# Shaping a nanobody against a bacterial DsbA-like protein

The target is a bacterial DSBA-like thioredoxin domain-containing protein.

Target sequence: MLRVVVYGDFNCPYSCLASSRVDVLLNAGSAQVEWRAVEHDLTIPATGQAVSGDLEVTLDREITEIRSLLRPGERFPIRRPPLRPNTRSAILAFAAAAPEHSDELRRALFAALWFDGRDTGARTVLDELGAPVTDHDPAGVAGAWRDAWLGLERVLVPMLVLPDGYVSRGLGALARLADLADLAPPSRDPA

Starting nanobody, numbered sequentially along the chain: QVQLQESGGGLVQAGGSLRLSCKASGILSDFYFVTWYRQAPGKERELVALINKFGNTHTVDSVKGRFTISRDNVQNTVYLEMNNLKPEDTAVYYCNARYHYRDVEYWGQGTQVTVSS

Co-folded model of the target and the binder:
């Protein structure tokens, strides 16, 4: 059984695509995936950032690029959210989740922002997503994920670590996940 | 190929101030993060402050309230304003610029900051 680690952040649309591809991999039963949530942009205020001006333009370009990375038959209908959340609280909530619910919570956190436009930095939103918790020191768990991520050098999100220690980064991680999930190869001609 | 040029380092007495500059040869707003790191002798390189392309900033606790990162998109320059310097701030300071989701980053050569007691 292939065992991989994926580092991602809930406010990153490329991490959201990685999460979708992880679900294909898990549903095929061909791999075990440990998702490690990291805060990749420490500058985001606790209240988040309204999406306007340069951030709006940047997110539109990123979503357009993500659509160009989709494989034939792949559906990924994300929308630009109205706010870019701070993800510290979402990461702690994910780190606190009981292991049998972590895949479900990962999906819910990404969907709440990227499909529903909800502020996943808000306590009320996180409470509504409501994963059963295990009190295993979630700050310690999230800290360990961050330390391991930083130890890989040239850090960004998403990152994919294979069992042999090979690291794929960013767009390379997305391509590797698509291949591991046995998605159709990229189209040679525009559809 | 982007080049980063740090300047403004030097010798200063404890309690003093310095302003570091990181000037990019390309368009600075193409990079999502510009980060100041420092490395003291015998220690690992550590993050000091970072600024994203939208002007949001983060500084680590050990320098919070003393160091301020800022950017000037007209001059293609990121600054680190360092106040109330302490001997433990002595290090080589490095500027780093990188894209958001691509495995591409650039480093400056570093500028020495020495804080005497």
């Amino acid at each position: 059984m292939l065992r991989v680690v994926v580092y991602g952040d809930f406010n990153c649309p490329y991490s959201c695509l990685a999460s979708s591809r992880v679900d294909v991999l898990l549903n095929a039963g061909s791999a075990q995936v440990e998702w490690r949530a990291v805060e990749h942009d420490l500058t985001i205020p606790a209240t988040g950032q309204a999406v306007s001006g340069d951030l709006e333009v940047t997110l539109d370009r990123e979503i357009t690029e993500i659509r160009s990375l989709l494989r034939p038959g792949e559906r990924f209908p994300i929308r630009r959210p109205p706010l870019r959340p701070n993800t510290r609280s979402a990461i702690l909530a994910f780190a606190a989740a009981a292991p049998e619910h972590s895949d479900e919570l990962r999906r819910a956190l990404f969907a709440a922002l990227w499909f529903d436009g909800r502020d996943t930095g808000a306590r009320t939103v996180l409470d509504e997503l409501g994963a059963p918790v295990t009190d295993h020191d979630p700050a310690g768990v999230a800290g360990a994920w961050r330390d391991a991520w930083l130890g890989l050098e040239r850090v960004l999100v998403p990152m994919l670590v294979l069992p042999d220690g090979y690291v794929s980064r960013g767009l390379g991680a997305l391509a590797r996940l698509a291949d591991l999930a046995d998605l159709a190869p990229p189209s040679r001609d525009p559809a | 190929q982007v080049q980063l040029q740090e300047s403004g380092g030097g010798l200063v007495q404890a309690g003093g101030s310095l302003r570091l500059s990181c000037k990019a040869s390309g368009i600075l707003s193409d990079f999502y993060f510009v980060t100041w790191y420092r490395q003291a002798p015998g220690k690992e390189r550590e993050l000091v402050a970072l600024i994203n392309k939208f002007g949001n900033t983060h500084t680590v606790d050990s320098v919070k309230g003393r160091f301020t990162i800022s950017r000037d998109n007209v001059q293609n320059t990121v600054y680190l304003e360092m106040n109330n310097l302490k001997p433990e701030d002595t290090a080589v300071y490095y500027c780093n610029a990188r894209y958001h989701y691509r495995d591409v980053e650039y480093w400056g050569q570093g500028t020495q900051v020495t804080v005497s007691s």

Every structure and binding effect here, however plausible, is computed rather than measured.

## 1. Binder positions 50 and 102

How does predicted affinity respond to Leu50→Ile with Arg102→Asp? It falls. In the starting nanobody, Leu50 of CDR2 rests on the target's Thr43, while Arg102 of CDR3 forms a salt bridge with the target's Glu65 and touches its Leu171. The mutant cannot be placed reliably. An acid facing Glu65 could turn attraction into repulsion, though neither swap is tested alone. The starting sequence remains the working design.

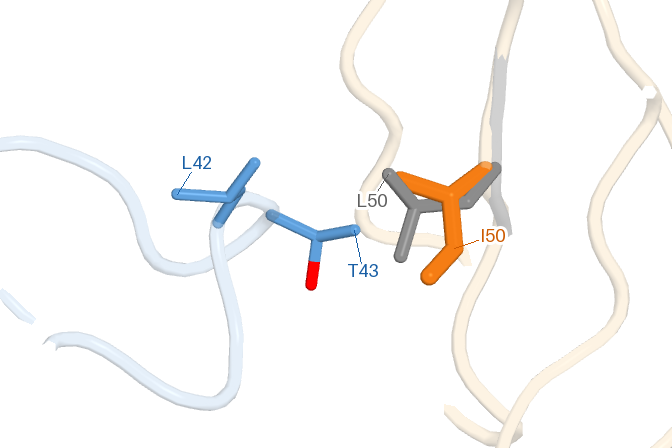
Leu50→Ile laid onto the earlier pose near Leu42 and Thr43, with the old side chain gray, the new one orange and target residues blue. These views use one predicted model apiece and draw its polar contacts as dashes; some don't hold up in repeat predictions, and the text doesn't count them.

## 2. Binder positions 53 and 58

Is Lys53→Ile with His58→Tyr an upgrade or a downgrade for binding? A predicted upgrade. Both sit in CDR2. Position 53 only grazes the target's Thr58, before and after, while Tyr58 lies against the target's loop residues Leu42 and Thr43, as histidine did. The larger ring may cover them better, but the contact partners are unchanged and the credit cannot be divided. Both swaps enter the working design.

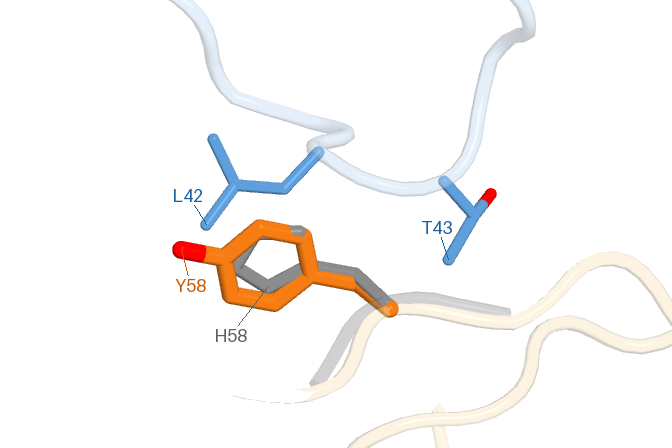
His58→Tyr beside the target's Leu42 and Thr43.

## 3. Binder positions 50 and 103

Should Leu50→Phe with Asp103→Gly go into affinity maturation? No; the pair is predicted to undermine binding badly. Leu50 now touches the target's Leu42 and Thr43, and Asp103 in CDR3 pairs with the target's Arg154 and leans on its Arg169. No dependable complex emerges for the mutant. Glycine removes an acid from between two arginines, and phenylalanine may crowd the Leu42 loop; either could be responsible.

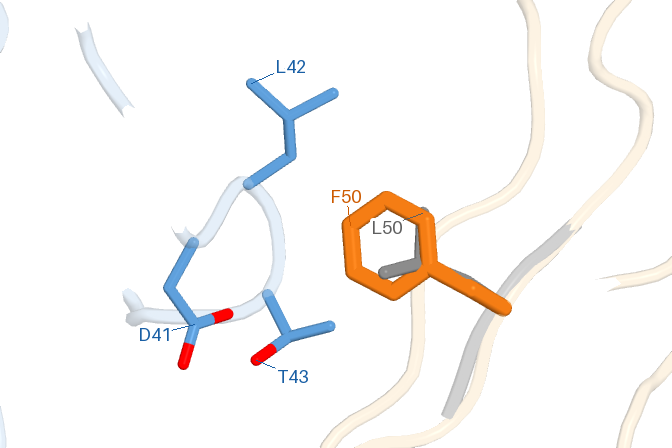
Leu50→Phe laid onto the earlier pose, with the target's Asp41, Leu42 and Thr43.

## 4. Binder positions 52 and 58

Does Asn52→Ala with Tyr58→Ile improve or worsen binding? It worsens predicted binding greatly. In the working design, Asn52 of CDR2 hydrogen-bonds to the target's Thr43, and Tyr58 covers that residue and its neighbor Leu42. The mutant's placement is uncertain. Alanine has no polar side chain and isoleucine no ring, so two holds on the same loop probably weaken together.

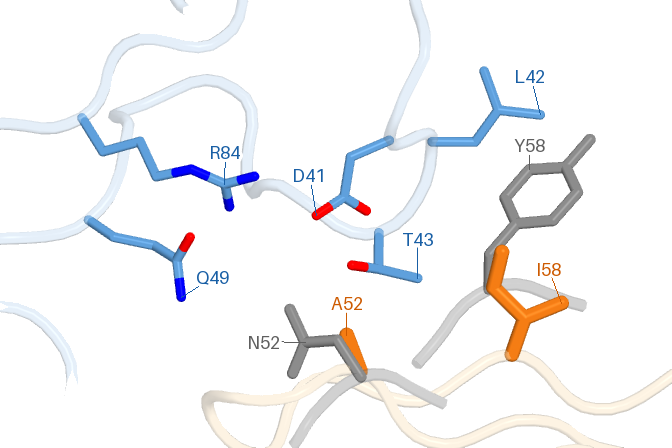
Asn52→Ala and Tyr58→Ile among the target's Asp41, Leu42, Thr43, Gln49 and Arg84.

## 5. Binder position 58

What happens to predicted affinity with Tyr58→Arg alone? It drops sharply, and the model finds no convincing way to seat the binder. This time a single swap is responsible. The target's Leu42 and Thr43 are uncharged, and they seem better served by a flat aromatic ring than by a flexible, positively charged chain.

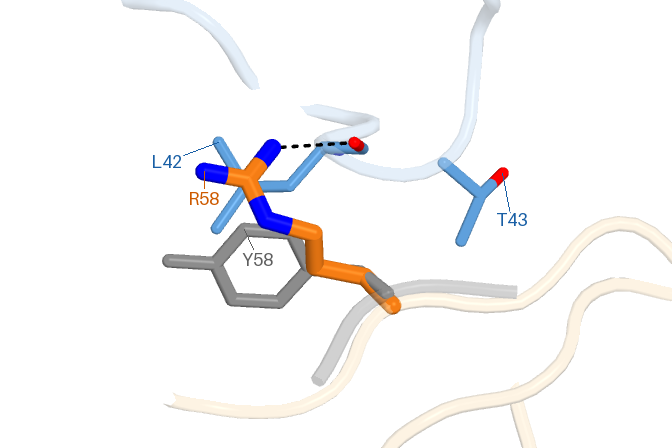
Tyr58→Arg next to the target's Leu42 and Thr43.

## 6. Binder positions 100 and 102

Would His100→Tyr with Arg102→Ser be a step up or down? A long step down in predicted binding. In the working design's CDR3, His100 hydrogen-bonds to the target's His40, and Arg102 reaches the target's Glu65 and Leu171. The mutant has no trustworthy pose. Serine cannot make the salt bridge, and tyrosine may be too bulky beside His40, but their effects cannot be separated.

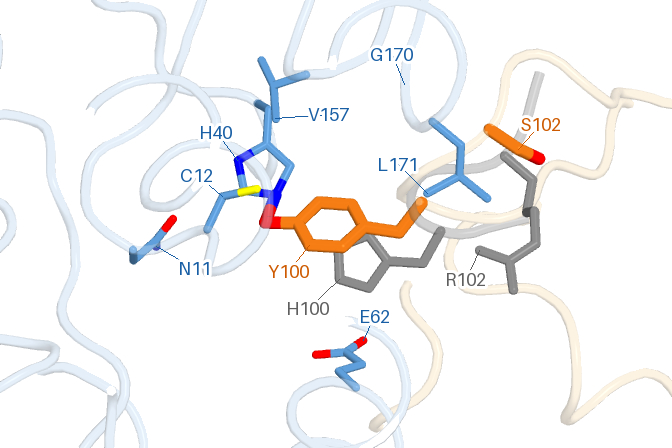
His100→Tyr and Arg102→Ser, with target residues including His40, Glu62 and Leu171.

## 7. Binder positions 52 and 54

Do Asn52→His and Phe54→Tyr belong in the next round? No; together they are expected to hurt binding severely. The binder's Asn52 bonds to the target's Thr43, and its Phe54, also in CDR2, lies on a target helix at Asp54, Leu55 and Thr58. How the mutant would sit is unresolved. Both replacements are larger, so crowding is plausible, and histidine also presents its hydrogen-bonding atoms differently.

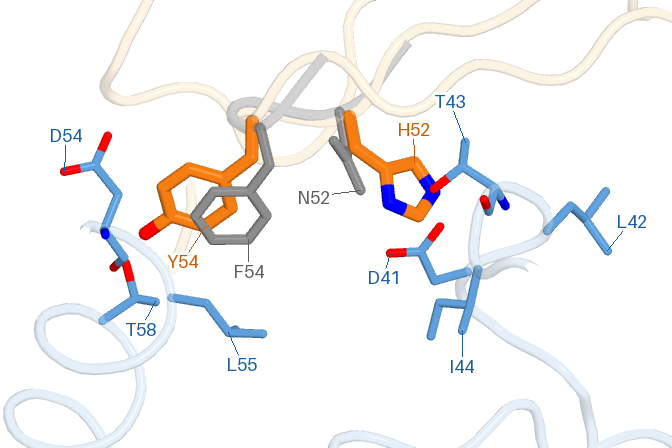
Asn52→His and Phe54→Tyr laid onto the earlier pose, with target residues including Thr43, Asp54, Leu55 and Thr58.

## 8. Binder position 32

Does Tyr32→Leu help or harm binding? It does great harm in the prediction. From CDR1, Tyr32 hydrogen-bonds to the target's Asp41 and Arg84, and without it the binder finds no clear seat. A tyrosine hydroxyl can both donate and accept hydrogen bonds, which suits an acid and an arginine. Leucine offers these charged partners only hydrocarbon.

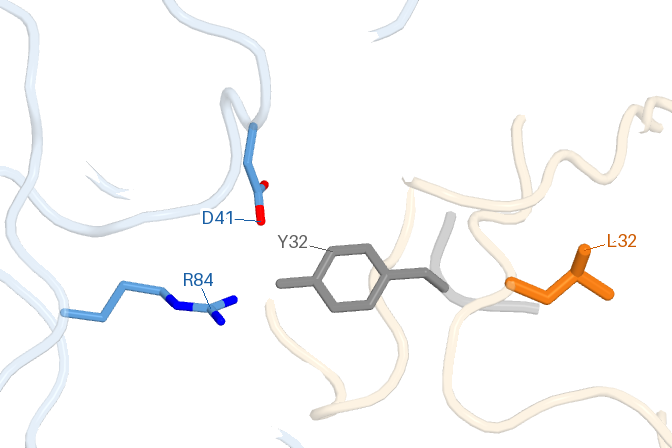
Tyr32→Leu facing the target's Asp41 and Arg84.

## 9. Binder position 98

Which way does predicted affinity move with Arg98→Trp? Steeply down, leaving the binding geometry in doubt. Arg98 in CDR3 only brushes the target's Val155 in the working design, so contacts alone do not explain a loss this large. It does hydrogen-bond to that residue's backbone in the starting model, and a broad, rigid indole might fit poorly there or disturb CDR3 itself.

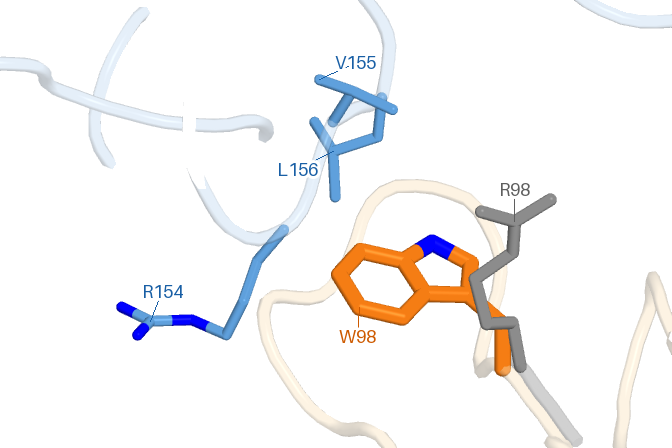
Arg98→Trp near the target's Arg154, Val155 and Leu156.

## 10. Binder positions 32 and 58

Is Tyr32→Gln with Tyr58→Leu an upgrade or a downgrade? A downgrade, as modelled. Gln32 loses tyrosine's bonds to the target's Asp41 and Arg84 and merely skims its Glu62. Leu58 keeps the target's Leu42 but lets go of Thr43. Elsewhere, the binder's Leu50 leaves the target's Leu42, and its His100 stops bonding to the target's His40. Both shorter side chains seem to lack the reach of the rings they replace.

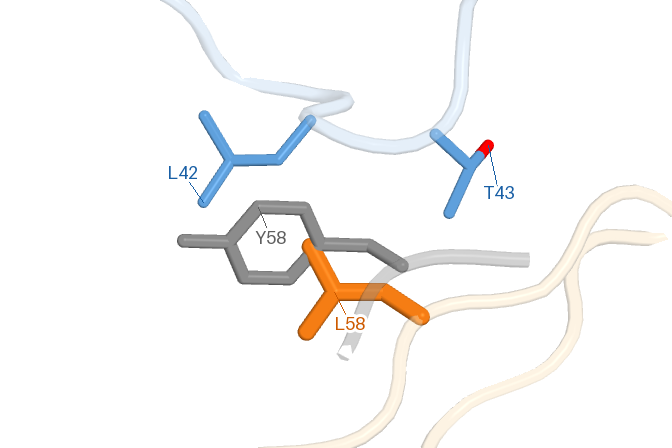
Tyr58→Leu beside the target's Leu42 and Thr43.

## 11. Binder position 101

Should Tyr101→Val be carried into maturation? Yes; it is predicted to boost binding greatly. In the working design, this CDR3 tyrosine touches the target's Cys12, Tyr14, Glu62 and Val157 and hydrogen-bonds to its His40. Valine keeps Tyr14 and settles against the target's Gly170 and Leu171, restoring a backbone-to-backbone hydrogen bond with Leu171 seen in the starting model.

The compact side chain probably lets the main chain lie more comfortably against the target. The gain comes even though the binder's Tyr32 loses its bond to the target's Asp41. Val101 joins the working design.

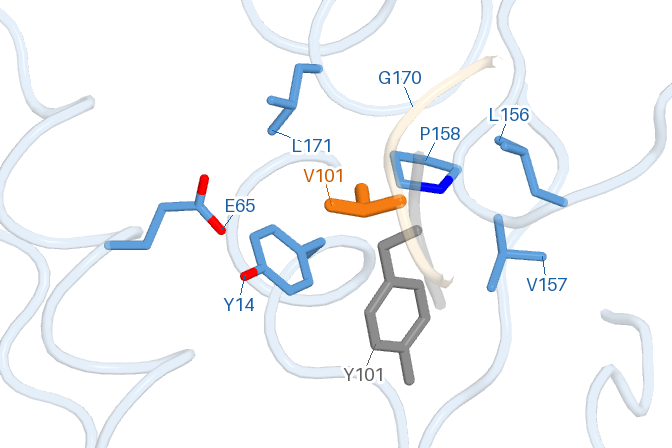
Tyr101→Val, with target residues including Tyr14, Val157, Gly170 and Leu171.

## 12. Binder positions 52 and 56

Is binding better or worse with Asn52→Asp and Asn56→Leu? Far worse by prediction, with no well-defined complex. Asn52 now bonds to the target's Asp41 and Thr43, while Asn56, further along CDR2, touches Thr43 and bonds to the target's Gln49. Aspartate would set a negative charge beside Asp41, and leucine's side chain cannot hydrogen-bond to Gln49. Either could unsettle this polar network.

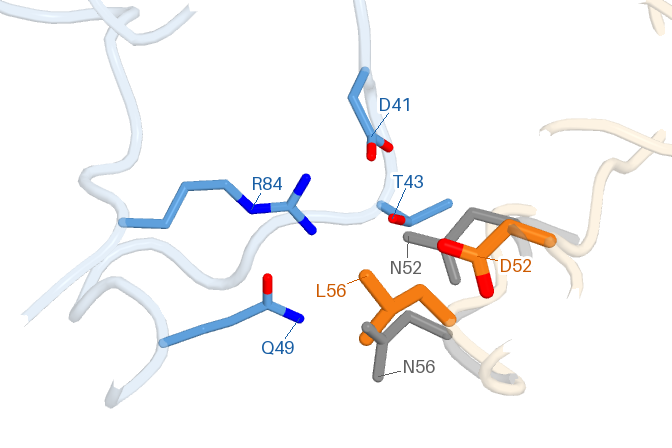
Asn52→Asp and Asn56→Leu laid onto the earlier pose, with the target's Asp41, Thr43, Gln49 and Arg84.

## 13. Binder positions 50 and 52

What do Leu50→Lys and Asn52→His do to predicted affinity? They lower it drastically, and the mutant cannot be positioned with assurance. Lysine brings charge to where Leu50 meets the target's uncharged Leu42 and Thr43. Histidine displaces the amide that links the target's Asp41 and Thr43. It has now appeared in two poor mutants, which is suggestive, but it has a companion each time.

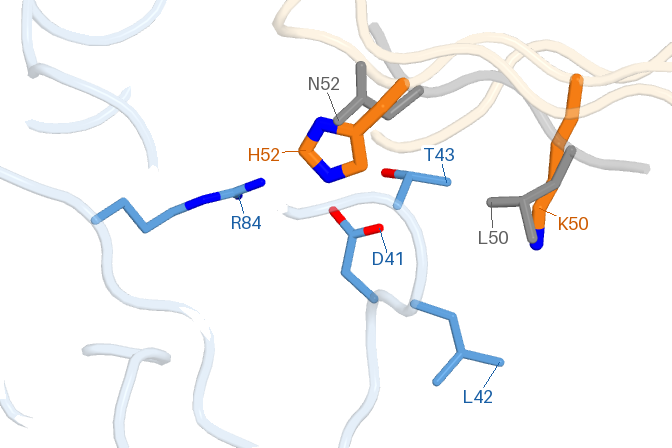
Leu50→Lys and Asn52→His, with the target's Asp41, Leu42, Thr43 and Arg84.

## 14. Binder positions 54 and 100

Does Phe54→Ile with His100→Glu move binding up or down? Up, according to the model. Ile54 keeps phenylalanine's contacts with the target's Asp54 and Leu55 but gives up its Thr58 and Arg84. Glu100 stays on the target's Tyr14, yet replaces histidine's hydrogen bond to the target's Glu62 with a close approach of like charges. The binder's Arg102 also slips off the target's Leu171.

These contacts do not explain the gain, and neither swap can claim it alone. Both pass into the working design.

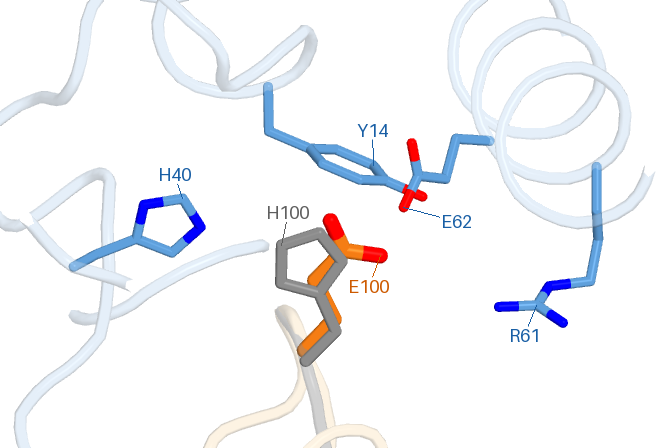
His100→Glu among the target's Tyr14, His40, Arg61 and Glu62.

## 15. Binder positions 33 and 57

Are Phe33→Gln and Thr57→Asn worth taking forward? No; predicted binding suffers heavily. Phe33 in CDR1 lies against the target's His40 and Asp41, whereas glutamine makes no lasting contact. Position 57 in CDR2 only grazes the target's Thr43 either way. The missing ring is therefore the likelier cause, though it is not isolated. The return of the binder's Arg102 to the target's Leu171 does not compensate.

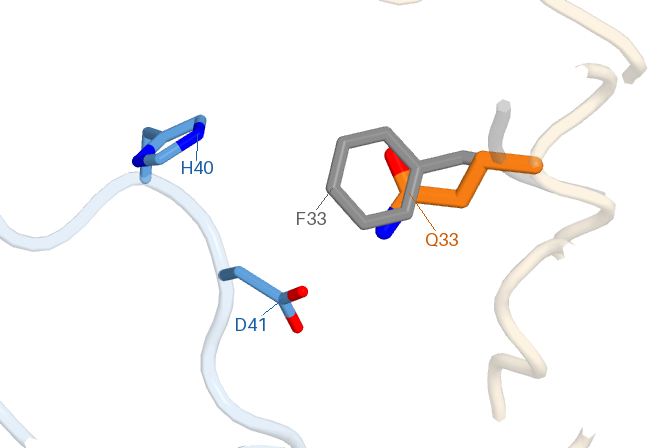
Phe33→Gln near the target's His40 and Asp41.

## 16. Binder positions 50 and 99

Does Leu50→Thr with Tyr99→Glu improve or worsen binding? Neither; the prediction looks about neutral. Threonine just reaches the target's Thr43, on which leucine rested. In CDR3, Glu99 gives up tyrosine's faint touch on the target's Leu156, while Arg102 regains the target's Leu171. Positions 50 and 99 appear to contribute little here, unless their effects cancel. The working design stays as it is.

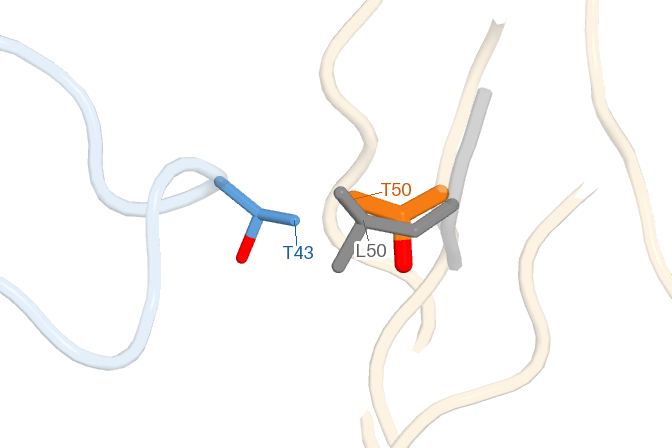
Leu50→Thr beside the target's Thr43.

## 17. Binder position 52

How does predicted affinity change with Asn52→Lys? It falls a long way. Lysine forms a salt bridge with the target's Asp41 and touches its Thr43, but loses asparagine's hydrogen bond to Thr43 and brings positive charge near the target's Arg84.

The effects spread. The binder's Phe33, Glu100 and Val101 lose the target's His40, Glu62 and Gly170 respectively, although its Tyr32 and Arg102 recover Asp41 and Leu171. A site with both an acid and an arginine nearby seems to prefer a short, neutral amide, even over a new salt bridge.

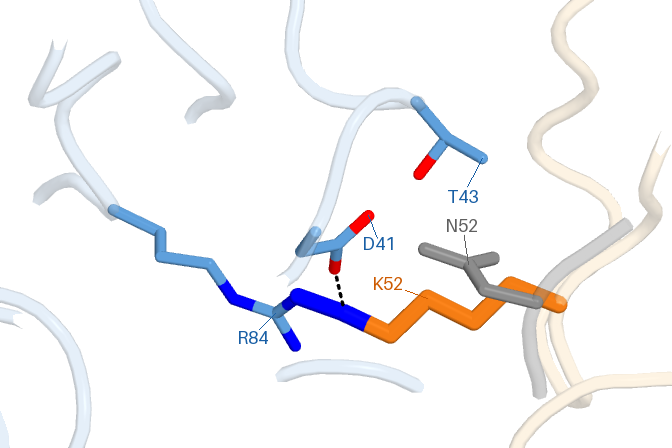
Asn52→Lys among the target's Asp41, Thr43 and Arg84.

## What the target wants from a binder

The best design is mutant 14, which carries Lys53→Ile, Phe54→Ile, His58→Tyr, His100→Glu and Tyr101→Val. Its predicted binding is far better than the starting nanobody's, and its interface is modelled with confidence.

Final sequence: QVQLQESGGGLVQAGGSLRLSCKASGILSDFYFVTWYRQAPGKERELVALINIIGNTYTVDSVKGRFTISRDNVQNTVYLEMNNLKPEDTAVYYCNARYEVRDVEYWGQGTQVTVSS

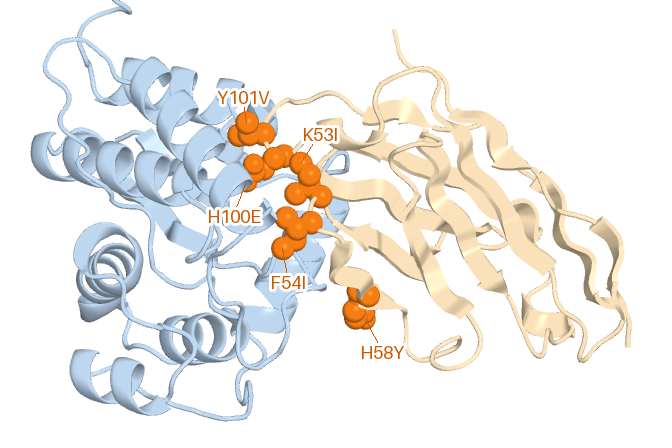
The final complex, with the target pale blue, the binder pale orange and side chains that differ from the start as orange spheres.

Around the target's loop from His40 to Thr43, the predictions favor aromatic rings and neutral hydrogen bonders. The binder's Phe33 lies on His40 and Asp41, and its Tyr58 on Leu42 and Thr43. Its Asn52 links Asp41 and Thr43, while its Asn56 and Tyr32 bond to the target's Gln49 and Arg84 respectively.

In CDR3, they favor a compact, hydrophobic valine at 101, against the target's Tyr14, Gly170 and Leu171, with a backbone bond to Leu171. The best design also keeps Arg98 on the backbone of the target's Val155, and the acidic Asp103 and Glu105 by the target's Arg154. Ile53, Ile54 and Glu100 are supported only as members of paired swaps, and binder positions 50 and 99 may have some latitude.

The predictions argue against removing the rings at binder positions 32, 33 and 58, putting tryptophan at 98, or introducing charge at 52 or 58. Every mutant that replaces Asn52 fares much worse in the models, so that small amide is best left in place.